# Nanobody substitutions against a Mop domain-containing protein

The target is a Mop domain-containing protein.

Target sequence: MRLSTRNRLPGTITEVEKGDVTAKVTLQVGDNHIVALITRESAEELGLEAGQRATALVKATDVMILTDEGAG

Starting nanobody, numbered sequentially along the chain: QVQLQESGGGSVQAGGSLKLSCAASGRTDNIGLIGWFRQAPGQDREFVATIIWDGDTDYADSVKGRFTISRDNAKNTGYLQMNSLKPEDTAVYYCAAQLRIPGTGILVGEYWGQGTQVTVSS

Backbone model:
Amino acid sequence: MRLSTRNRLPGTITEVEKGDVTAKVTLQVGDNHIVALITRESAEELGLEAGQRATALVKATDVMILTDEGAG
Amino acid sequence: QVQLQESGGGSVQAGGSLKLSCAASGRTDNIGLIGWFRQAPGQDREFVATIIWDGDTDYADSVKGRFTISRDNAKNTGYLQMNSLKPEDTAVYYCAAQLRIPGTGILVGEYWGQGTQVTVSS
Repeated sequence: MRLSTRNRLPGTITEVEKGDVTAKVTLQVGDNHIVALITRESAEELGLEAGQRATALVKATDVMILTDEGAG
Repeated sequence: QVQLQESGGGSVQAGGSLKLSCAASGRTDNIGLIGWFRQAPGQDREFVATIIWDGDTDYADSVKGRFTISRDNAKNTGYLQMNSLKPEDTAVYYCAAQLRIPGTGILVGEYWGQGTQVTVSS
């Protein structure tokens, strides 16, 4: 029986780039990074800054897996 | 900033039930995760249960089937229904919360209540 369908990716915000209407938030997780595009208002309301701890939650059903081999 | 206030702790005999509440105030417009943790004397704080914005839950193995976490988003309040209580459930129970960045699955911040004592006598 599956007991959990979500993935927890704890990391650190390394960049918050605020544009006019949007903000790009970069989260470092180990040797990888995750990029989210959000509203500028959300970034300001939440006070997002580089150095803050954050965790990405990803449902198992939302994960796409790409492999090397697509032999024709 | 988010403030959390636990309530509903107390003493109960083994086999009994208690319901804990965690009321959030302050910047509560996007509480993404509410969790319960507990700490018995001389031990590390341990995970008990979490519930996230879409209602998905997770539980420690030691409480599965006995405890149920829920939340009322309109009241910004989380609940922990504790049934079939055992003396080993005796601990200070802490509510925790994290905010969700809207439109994402990203949680930020870490907010804790001051704890509520639960004592289960045999």

All structures and effects on binding described here are computed, not measured.

## Step 1: Pro102Trp/Val108Tyr

Pro102Trp/Val108Tyr makes the nanobody a far poorer predicted binder, and the starting sequence remains the working design. In CDR3, Pro102 rests against the target's Ser42, and Val108 against its Leu48 and Ala54. With two aromatic replacements, no reliable pose emerges, perhaps because one or both are too bulky.

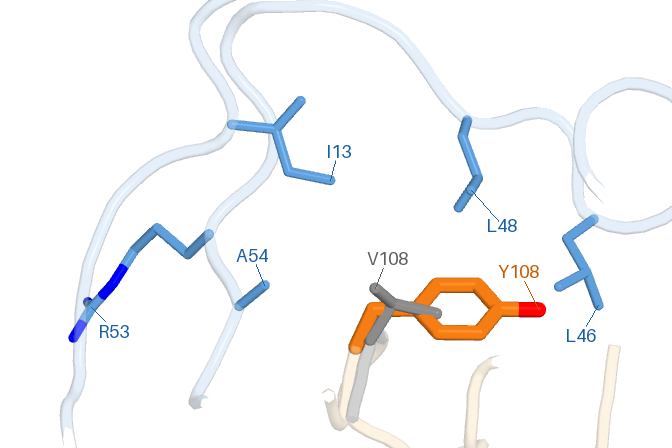
Val108Tyr near the target's Leu48 and Ala54, with the old side chain gray, the new one orange and target residues blue. Each close-up shows one of several predicted models, with close polar atoms joined by dashes; only those that persist from model to model count as bonds in the text.

## Step 2: Gly105Asp

Gly105Asp gives a better predicted binder and becomes the working design. CDR3 position 105 keeps its backbone hydrogen bond with the target's strand residue Leu57 and now also packs against it. CDR2 contacts shift too: Asp54 trades its salt bridge with target Lys59 for one with Arg6, Ile52 meets that arginine, and Asp56 hydrogen-bonds to the backbone of target Thr5. The gain plausibly reflects both the added packing and this rearrangement.

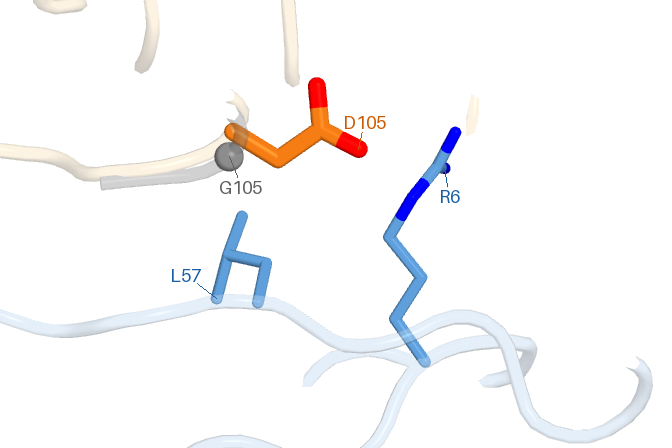
Gly105Asp with the target's Arg6 and Leu57.

## Step 3: Thr57Glu/Asp105Ser

A poorer predicted binder results from Thr57Glu/Asp105Ser, which is set aside. Ser105 preserves both interactions with target Leu57. In CDR2, the nanobody's Thr57 gives up a backbone hydrogen bond to target Ser4, its replacement lies against target Arg2, and neighboring Asp56 loses its hydrogen bonds to target Thr5. Either the disturbed CDR2 bonding or the missing charge at 105 could be responsible.

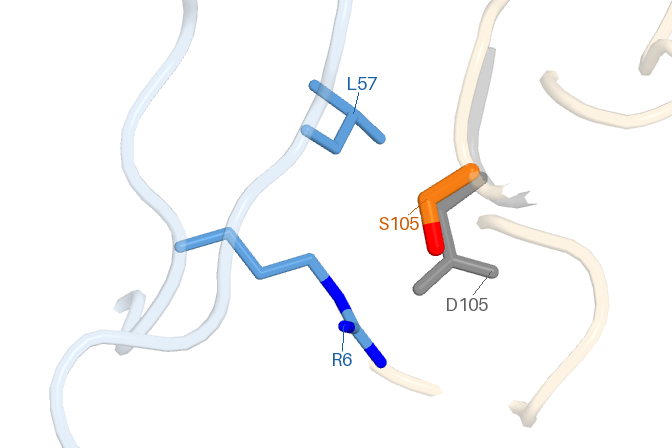
Asp105Ser with the target's Arg6 and Leu57.

## Step 4: Arg27Leu/Leu107Ile

With Arg27Leu/Leu107Ile, the nanobody is a better predicted binder, and both substitutions carry forward. In CDR3, Ile107 retains the backbone hydrogen bond with target Thr55 and the packing on Leu57, and adds packing on Thr55. Its β-branched side chain may suit this strand-like pairing. In CDR1, Leu27 only grazes the target's Glu45 and Leu46, so Arg27's hydrogen bond to the Glu45 backbone appears dispensable here. Neither substitution can be credited alone.

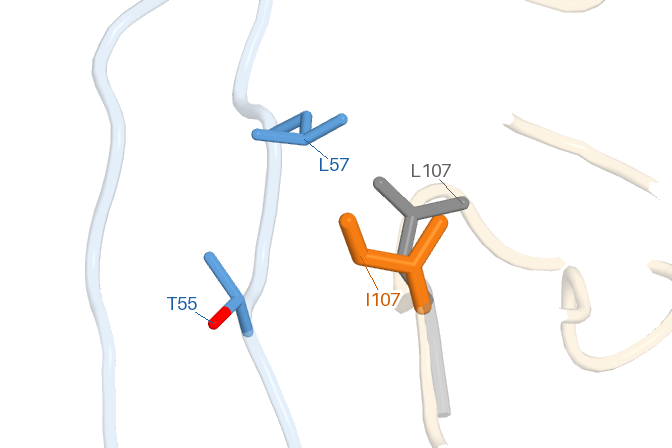
Leu107Ile with the target's Thr55 and Leu57.

## Step 5: Thr50Ala/Leu99His/Arg100Leu/Val108Ile

Thr50Ala/Leu99His/Arg100Leu/Val108Ile yields a better predicted binder and is adopted as the working design. In CDR2, Ala50 sits against target Met1, whereas threonine only brushed Leu3. In CDR3, His99 makes firmer contact with target Leu46 than leucine did, while position 100 stays marginal. Ile108 extends its predecessor's contact with target Ala54 to Leu48 and Gln52. Several modest packing gains probably add up, though their shares are unknown.

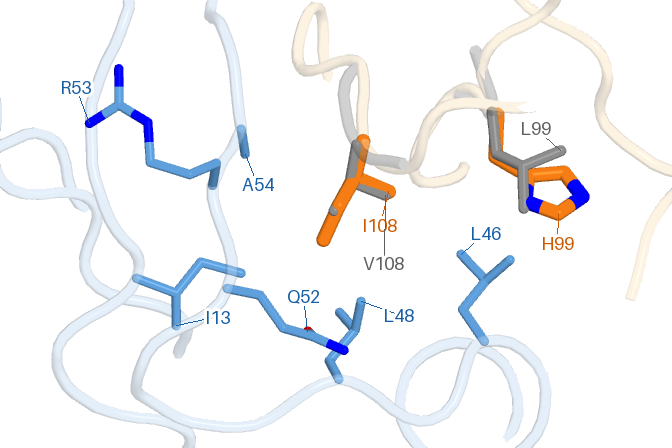
Val108Ile and Leu99His with the target's Leu46, Leu48, Gln52 and Ala54.

## Step 6: Ile52Glu/Leu100Tyr/Ile101Glu/Thr104Trp

The Ile52Glu/Leu100Tyr/Ile101Glu/Thr104Trp variant is a far poorer predicted binder and is dropped. It has no dependable pose. In the working design, Ile101 lies against the target's Ile38, Leu46 and Leu48, a hydrophobic patch where burying a carboxylate should be costly. Ile52, which contacts target Leu3 and Arg6, also turns acidic, and two peripheral residues grow bulkier, so the cause is not isolated.

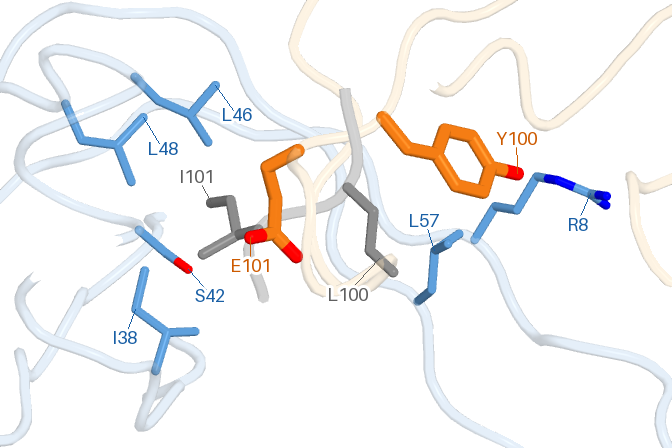
Ile101Glu and Leu100Tyr near the target's Ile38, Leu46 and Leu48.

## Step 7: Ile52Arg/His99Leu/Ile101Thr/Ile107Tyr

Ile52Arg/His99Leu/Ile101Thr/Ile107Tyr produces a far poorer predicted binder, leaving the working design unchanged. No convincing complex forms. Arg52 would bring positive charge beside target Arg6, and Thr101 would cover less of the hydrophobic patch. Tyr107 might also crowd the target's strand, while Leu99 merely restores an earlier residue.

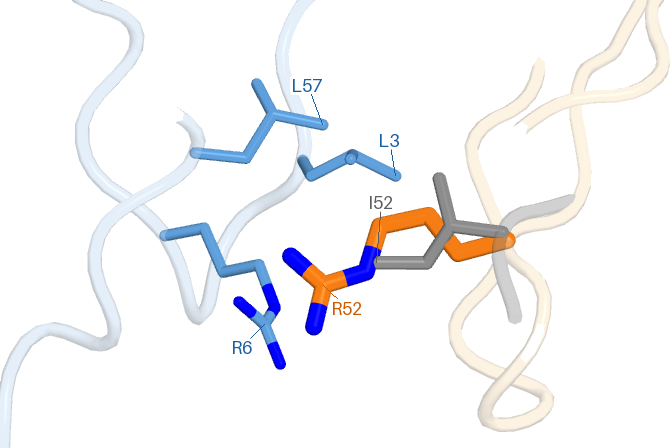
Ile52Arg, laid onto the working design's pose, near the target's Leu3 and Arg6.

## Step 8: Asp56Arg/Ile101Pro/Ile106Val/Ile107Leu

Asp56Arg/Ile101Pro/Ile106Val/Ile107Leu is rejected as a far poorer predicted binder. Its placement is uncertain. Arg56 reverses the charge of a residue that hydrogen-bonds to target Thr5, and Pro101 could both reshape CDR3 and uncover the hydrophobic patch. These seem likelier causes than the conservative swaps facing the target's Thr55, Ala56 and Leu57.

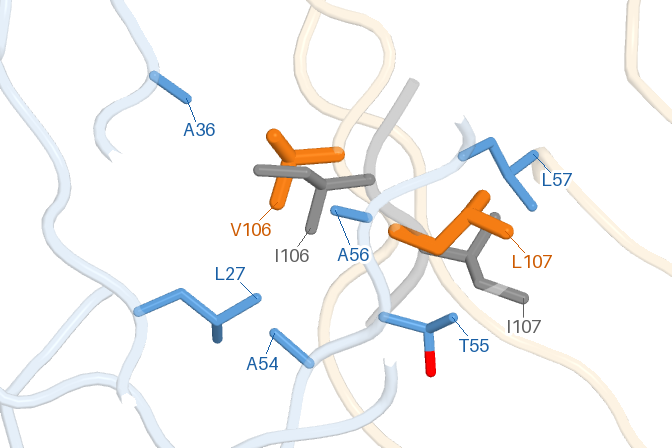
Ile107Leu and Ile106Val along the target's Thr55, Ala56 and Leu57.

## Step 9: Leu27Arg/Ala50Thr/Asp105Ser/Ile107Phe

Combining Leu27Arg/Ala50Thr/Asp105Ser/Ile107Phe gives a far poorer predicted binder, which is not kept. The pose becomes unreliable. In the working design, Asp105 now forms a salt bridge with target Arg6, which serine cannot supply. Phe107 adds bulk against the target's Thr55 and Leu57, and the reversions alter residues touching its Glu45 and Met1. Any of these may contribute.

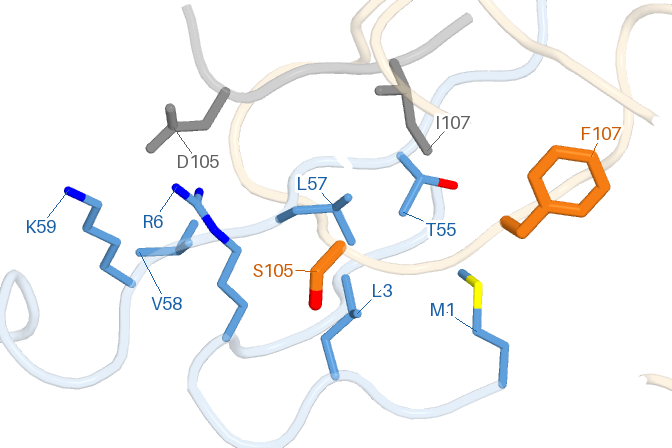
Asp105Ser and Ile107Phe, laid onto the working design's pose, near the target's Arg6, Thr55 and Leu57.

## Step 10: Trp53Leu

Trp53Leu alone makes a far poorer predicted binder, so tryptophan stays. This CDR2 residue lies against both Arg6 and Leu57 of the target, whereas leucine holds no consistent contact. The broad indole ring probably provides reach that a smaller aliphatic side chain lacks, and aromatic faces generally pair well with arginine.

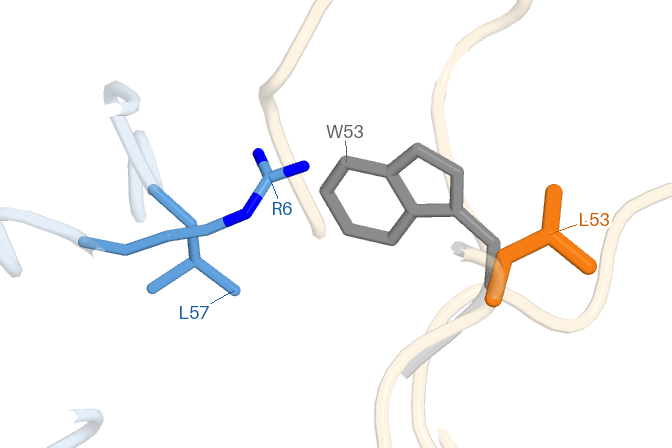
Trp53Leu with the target's Arg6 and Leu57.

## Step 11: Ala50Phe/His99Phe

After Ala50Phe/His99Phe, the nanobody is a far poorer predicted binder, and neither substitution is retained. Phe50 loses alanine's contact with target Met1, and Phe99 only skims target Leu46. In CDR1, Leu33 also parts from Met1, and Leu27 from target Glu45. Larger rings thus bring less packing, suggesting that at least one fits badly.

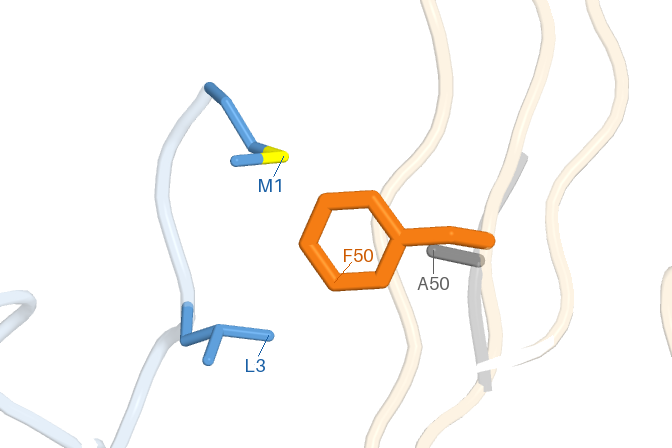
Ala50Phe with the target's Met1 and Leu3.

## Step 12: Leu27Ile/Pro102Thr/Asp105Asn/Ile107Val

Leu27Ile/Pro102Thr/Asp105Asn/Ile107Val is a far poorer predicted binder and goes no further. Asn105 and Val107 keep their backbone bonds to the target's strand, but neutral Asn105 lacks the salt bridge to target Arg6. The nanobody's Asp56 pairs with that arginine instead, while Trp53 loses contact with it. Ile27 leaves target Glu45, and Thr102 scarcely reaches target Ser42. Strand pairing alone appears unable to offset these losses.

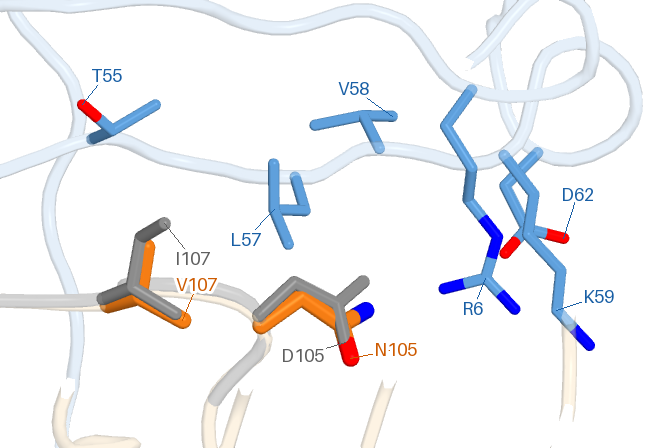
Asp105Asn and Ile107Val with the target's Arg6, Thr55 and Leu57.

## Step 13: Leu27Ile/Leu33Thr/Ile101Gln/Ile106Leu

A far poorer predicted binder comes from Leu27Ile/Leu33Thr/Ile101Gln/Ile106Leu, and the working design stands. The variant cannot be placed with confidence. Gln101 and Thr33 introduce polar groups where hydrocarbon met the target's hydrophobic patch and Met1, respectively, which is a plausible cost. The changes in branching opposite target Glu45 and Ala56 may also matter.

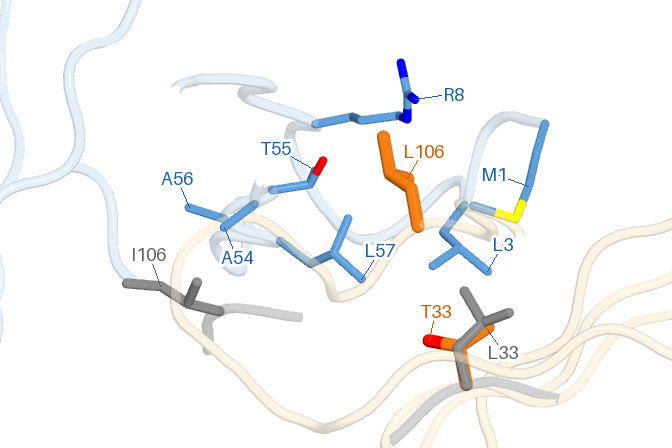
Ile106Leu and Leu33Thr, laid onto the working design's pose, near the target's Ala56 and Met1.

## Step 14: Leu27Gly/Ala50Pro/Asp56Asn/Gly109Asn

Leu27Gly/Ala50Pro/Asp56Asn/Gly109Asn turns the nanobody into a far poorer predicted binder and is discarded. No trustworthy pose remains. Gly27 removes the side chain touching target Glu45, Asn56 neutralizes the partner of target Thr5, and Asn109 replaces a glycine near target Arg53. Pro50 could distort the backbone facing target Met1, so the problem may lie partly in the nanobody's own shape.

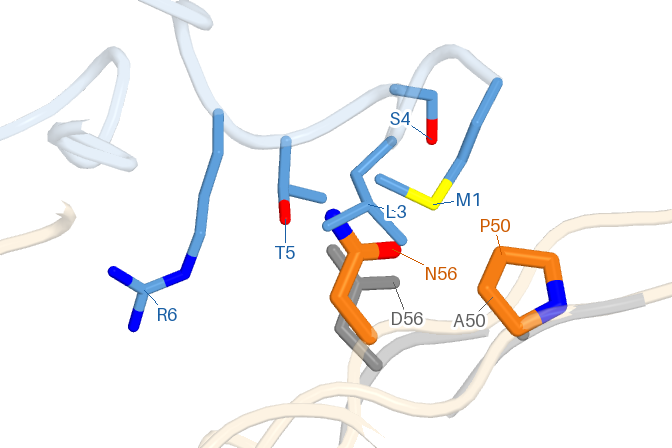
Asp56Asn and Ala50Pro, laid onto the working design's pose, near the target's Met1, Leu3 and Thr5.

## Step 15: Asp29Trp/Ile108Gln

The pair Asp29Trp/Ile108Gln makes a poorer predicted binder and is not adopted. In CDR1, Trp29 removes a negative charge near target Glu45 and packs on target Leu46, but Leu27 loses its Glu45 contact. Gln108 gains a hydrogen bond to the target's Gln52 and still touches Ala54, yet gives up Leu48. The lost packing may outweigh the new interactions.

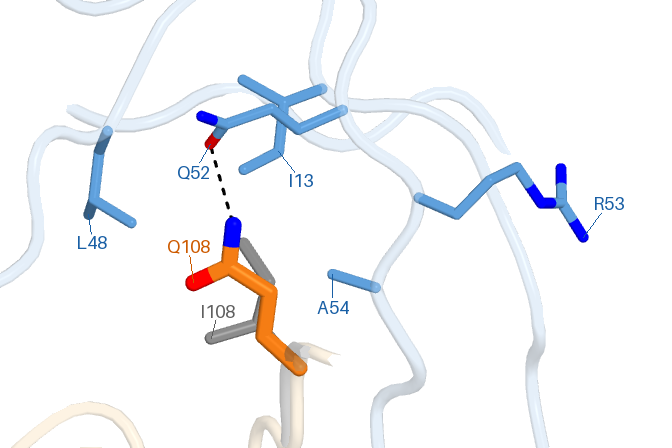
Ile108Gln with the target's Leu48, Gln52 and Ala54.

## Step 16: Leu33Ile/Leu100Met

Leu33Ile/Leu100Met leaves a far poorer predicted binder, so both leucines remain. Leu33 lies against target Met1, and Leu100 hardly meets target Leu46. These contacts do not explain why such conservative substitutions leave no reliable pose.

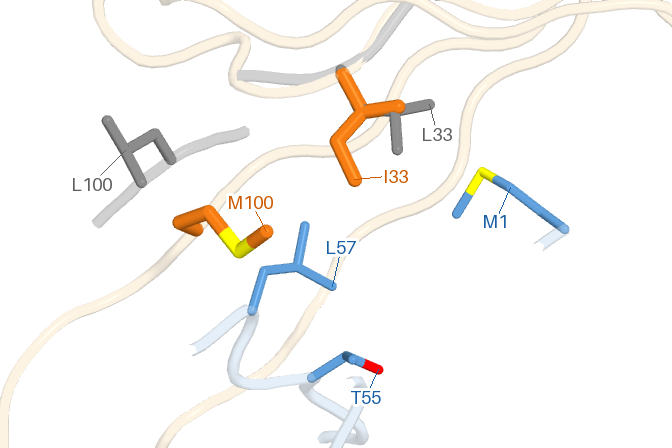
Leu100Met and Leu33Ile, laid onto the working design's pose, with the target's Met1, Thr55 and Leu57.

## Step 17: Leu27Met/Trp53Met/Ile107Met/Ile108Met

With Leu27Met/Trp53Met/Ile107Met/Ile108Met, the result is a far poorer predicted binder, and it is set aside. Like leucine in step 10, Met53 makes no lasting contact, which could account for much of the decline. Met107 keeps its backbone bond but stops packing on target Thr55, Met108 loses target Gln52, and Met27 only brushes target Glu45.

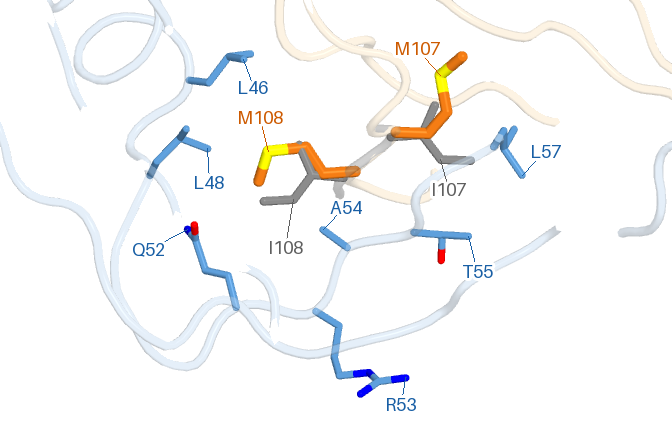
Ile108Met and Ile107Met with the target's Leu48, Gln52, Ala54, Thr55 and Leu57.

## Step 18: Ile52Gln/Asp56Ser/Asp105Phe/Ile107Leu

Ile52Gln/Asp56Ser/Asp105Phe/Ile107Leu ends up a far poorer predicted binder and is not carried forward. The backbone bonds at 105 and 107 persist, but Leu107 no longer packs on target Thr55. Phe105 cannot form the salt bridge to target Arg6, Trp53 loses that arginine, and Gln52 and Ser56 of the nanobody make only glancing contacts. The weakened hold around the target's N-terminus is a likely explanation.

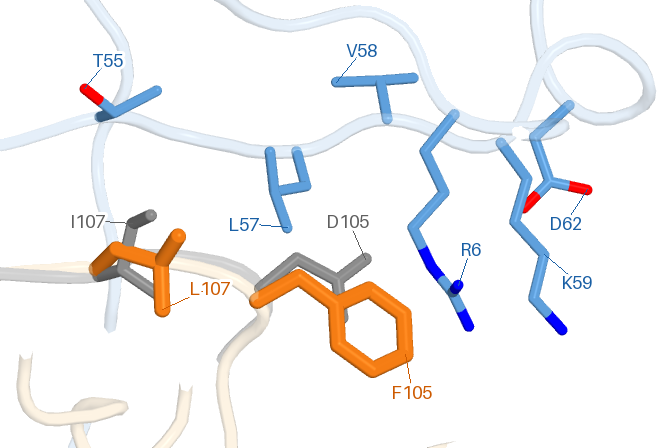
Asp105Phe and Ile107Leu with the target's Arg6, Thr55 and Leu57.

## The resulting design

The best design is the one from step 5, carrying Arg27Leu/Thr50Ala/Leu99His/Arg100Leu/Gly105Asp/Leu107Ile/Val108Ile. It is a far better predicted binder than the starting nanobody, and its interface is modelled with confidence.

Final sequence: QVQLQESGGGSVQAGGSLKLSCAASGLTDNIGLIGWFRQAPGQDREFVAAIIWDGDTDYADSVKGRFTISRDNAKNTGYLQMNSLKPEDTAVYYCAAQHLIPGTDIIIGEYWGQGTQVTVSS

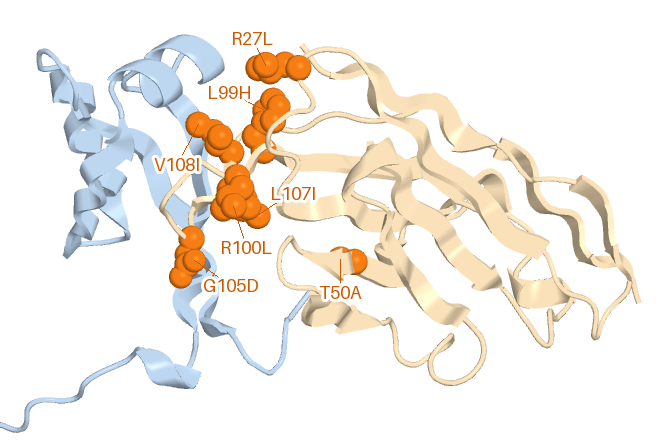
The final complex, with the target pale blue, the nanobody pale orange and side chains that differ from the start as orange spheres.

## What this target wants from a binder

The predictions favor a CDR3 that pairs with the target's strand at Thr55 and Leu57, through the backbones of nanobody residues 107 and 105, with isoleucines packing at 106 to 108. They also favor hydrophobic cover for the target's Ile38, Leu46 and Leu48, supplied mainly by Ile101 and flanked by His99 and Pro102. Every variant replacing Ile101 loses its pose, although each carries other substitutions.

Around target Arg6, the preferred arrangement combines Trp53 and Ile52 with salt bridges from Asp54 and Asp105. Trp53 and Asp105 have the most direct support, since single substitutions test them. The nanobody's Asp56 and Asp58 hydrogen-bond to target Thr5 and Arg2, while Leu33, framework Phe47 and the small Ala50 surround target Met1.

The predictions discourage aliphatic replacements for Trp53, neutralizing Asp105, polar residues at 101 or 108, and added aromatic bulk at 50, 99, 102, 107 or 108. Except for Trp53, these cautions rest on combined substitutions and are correspondingly tentative.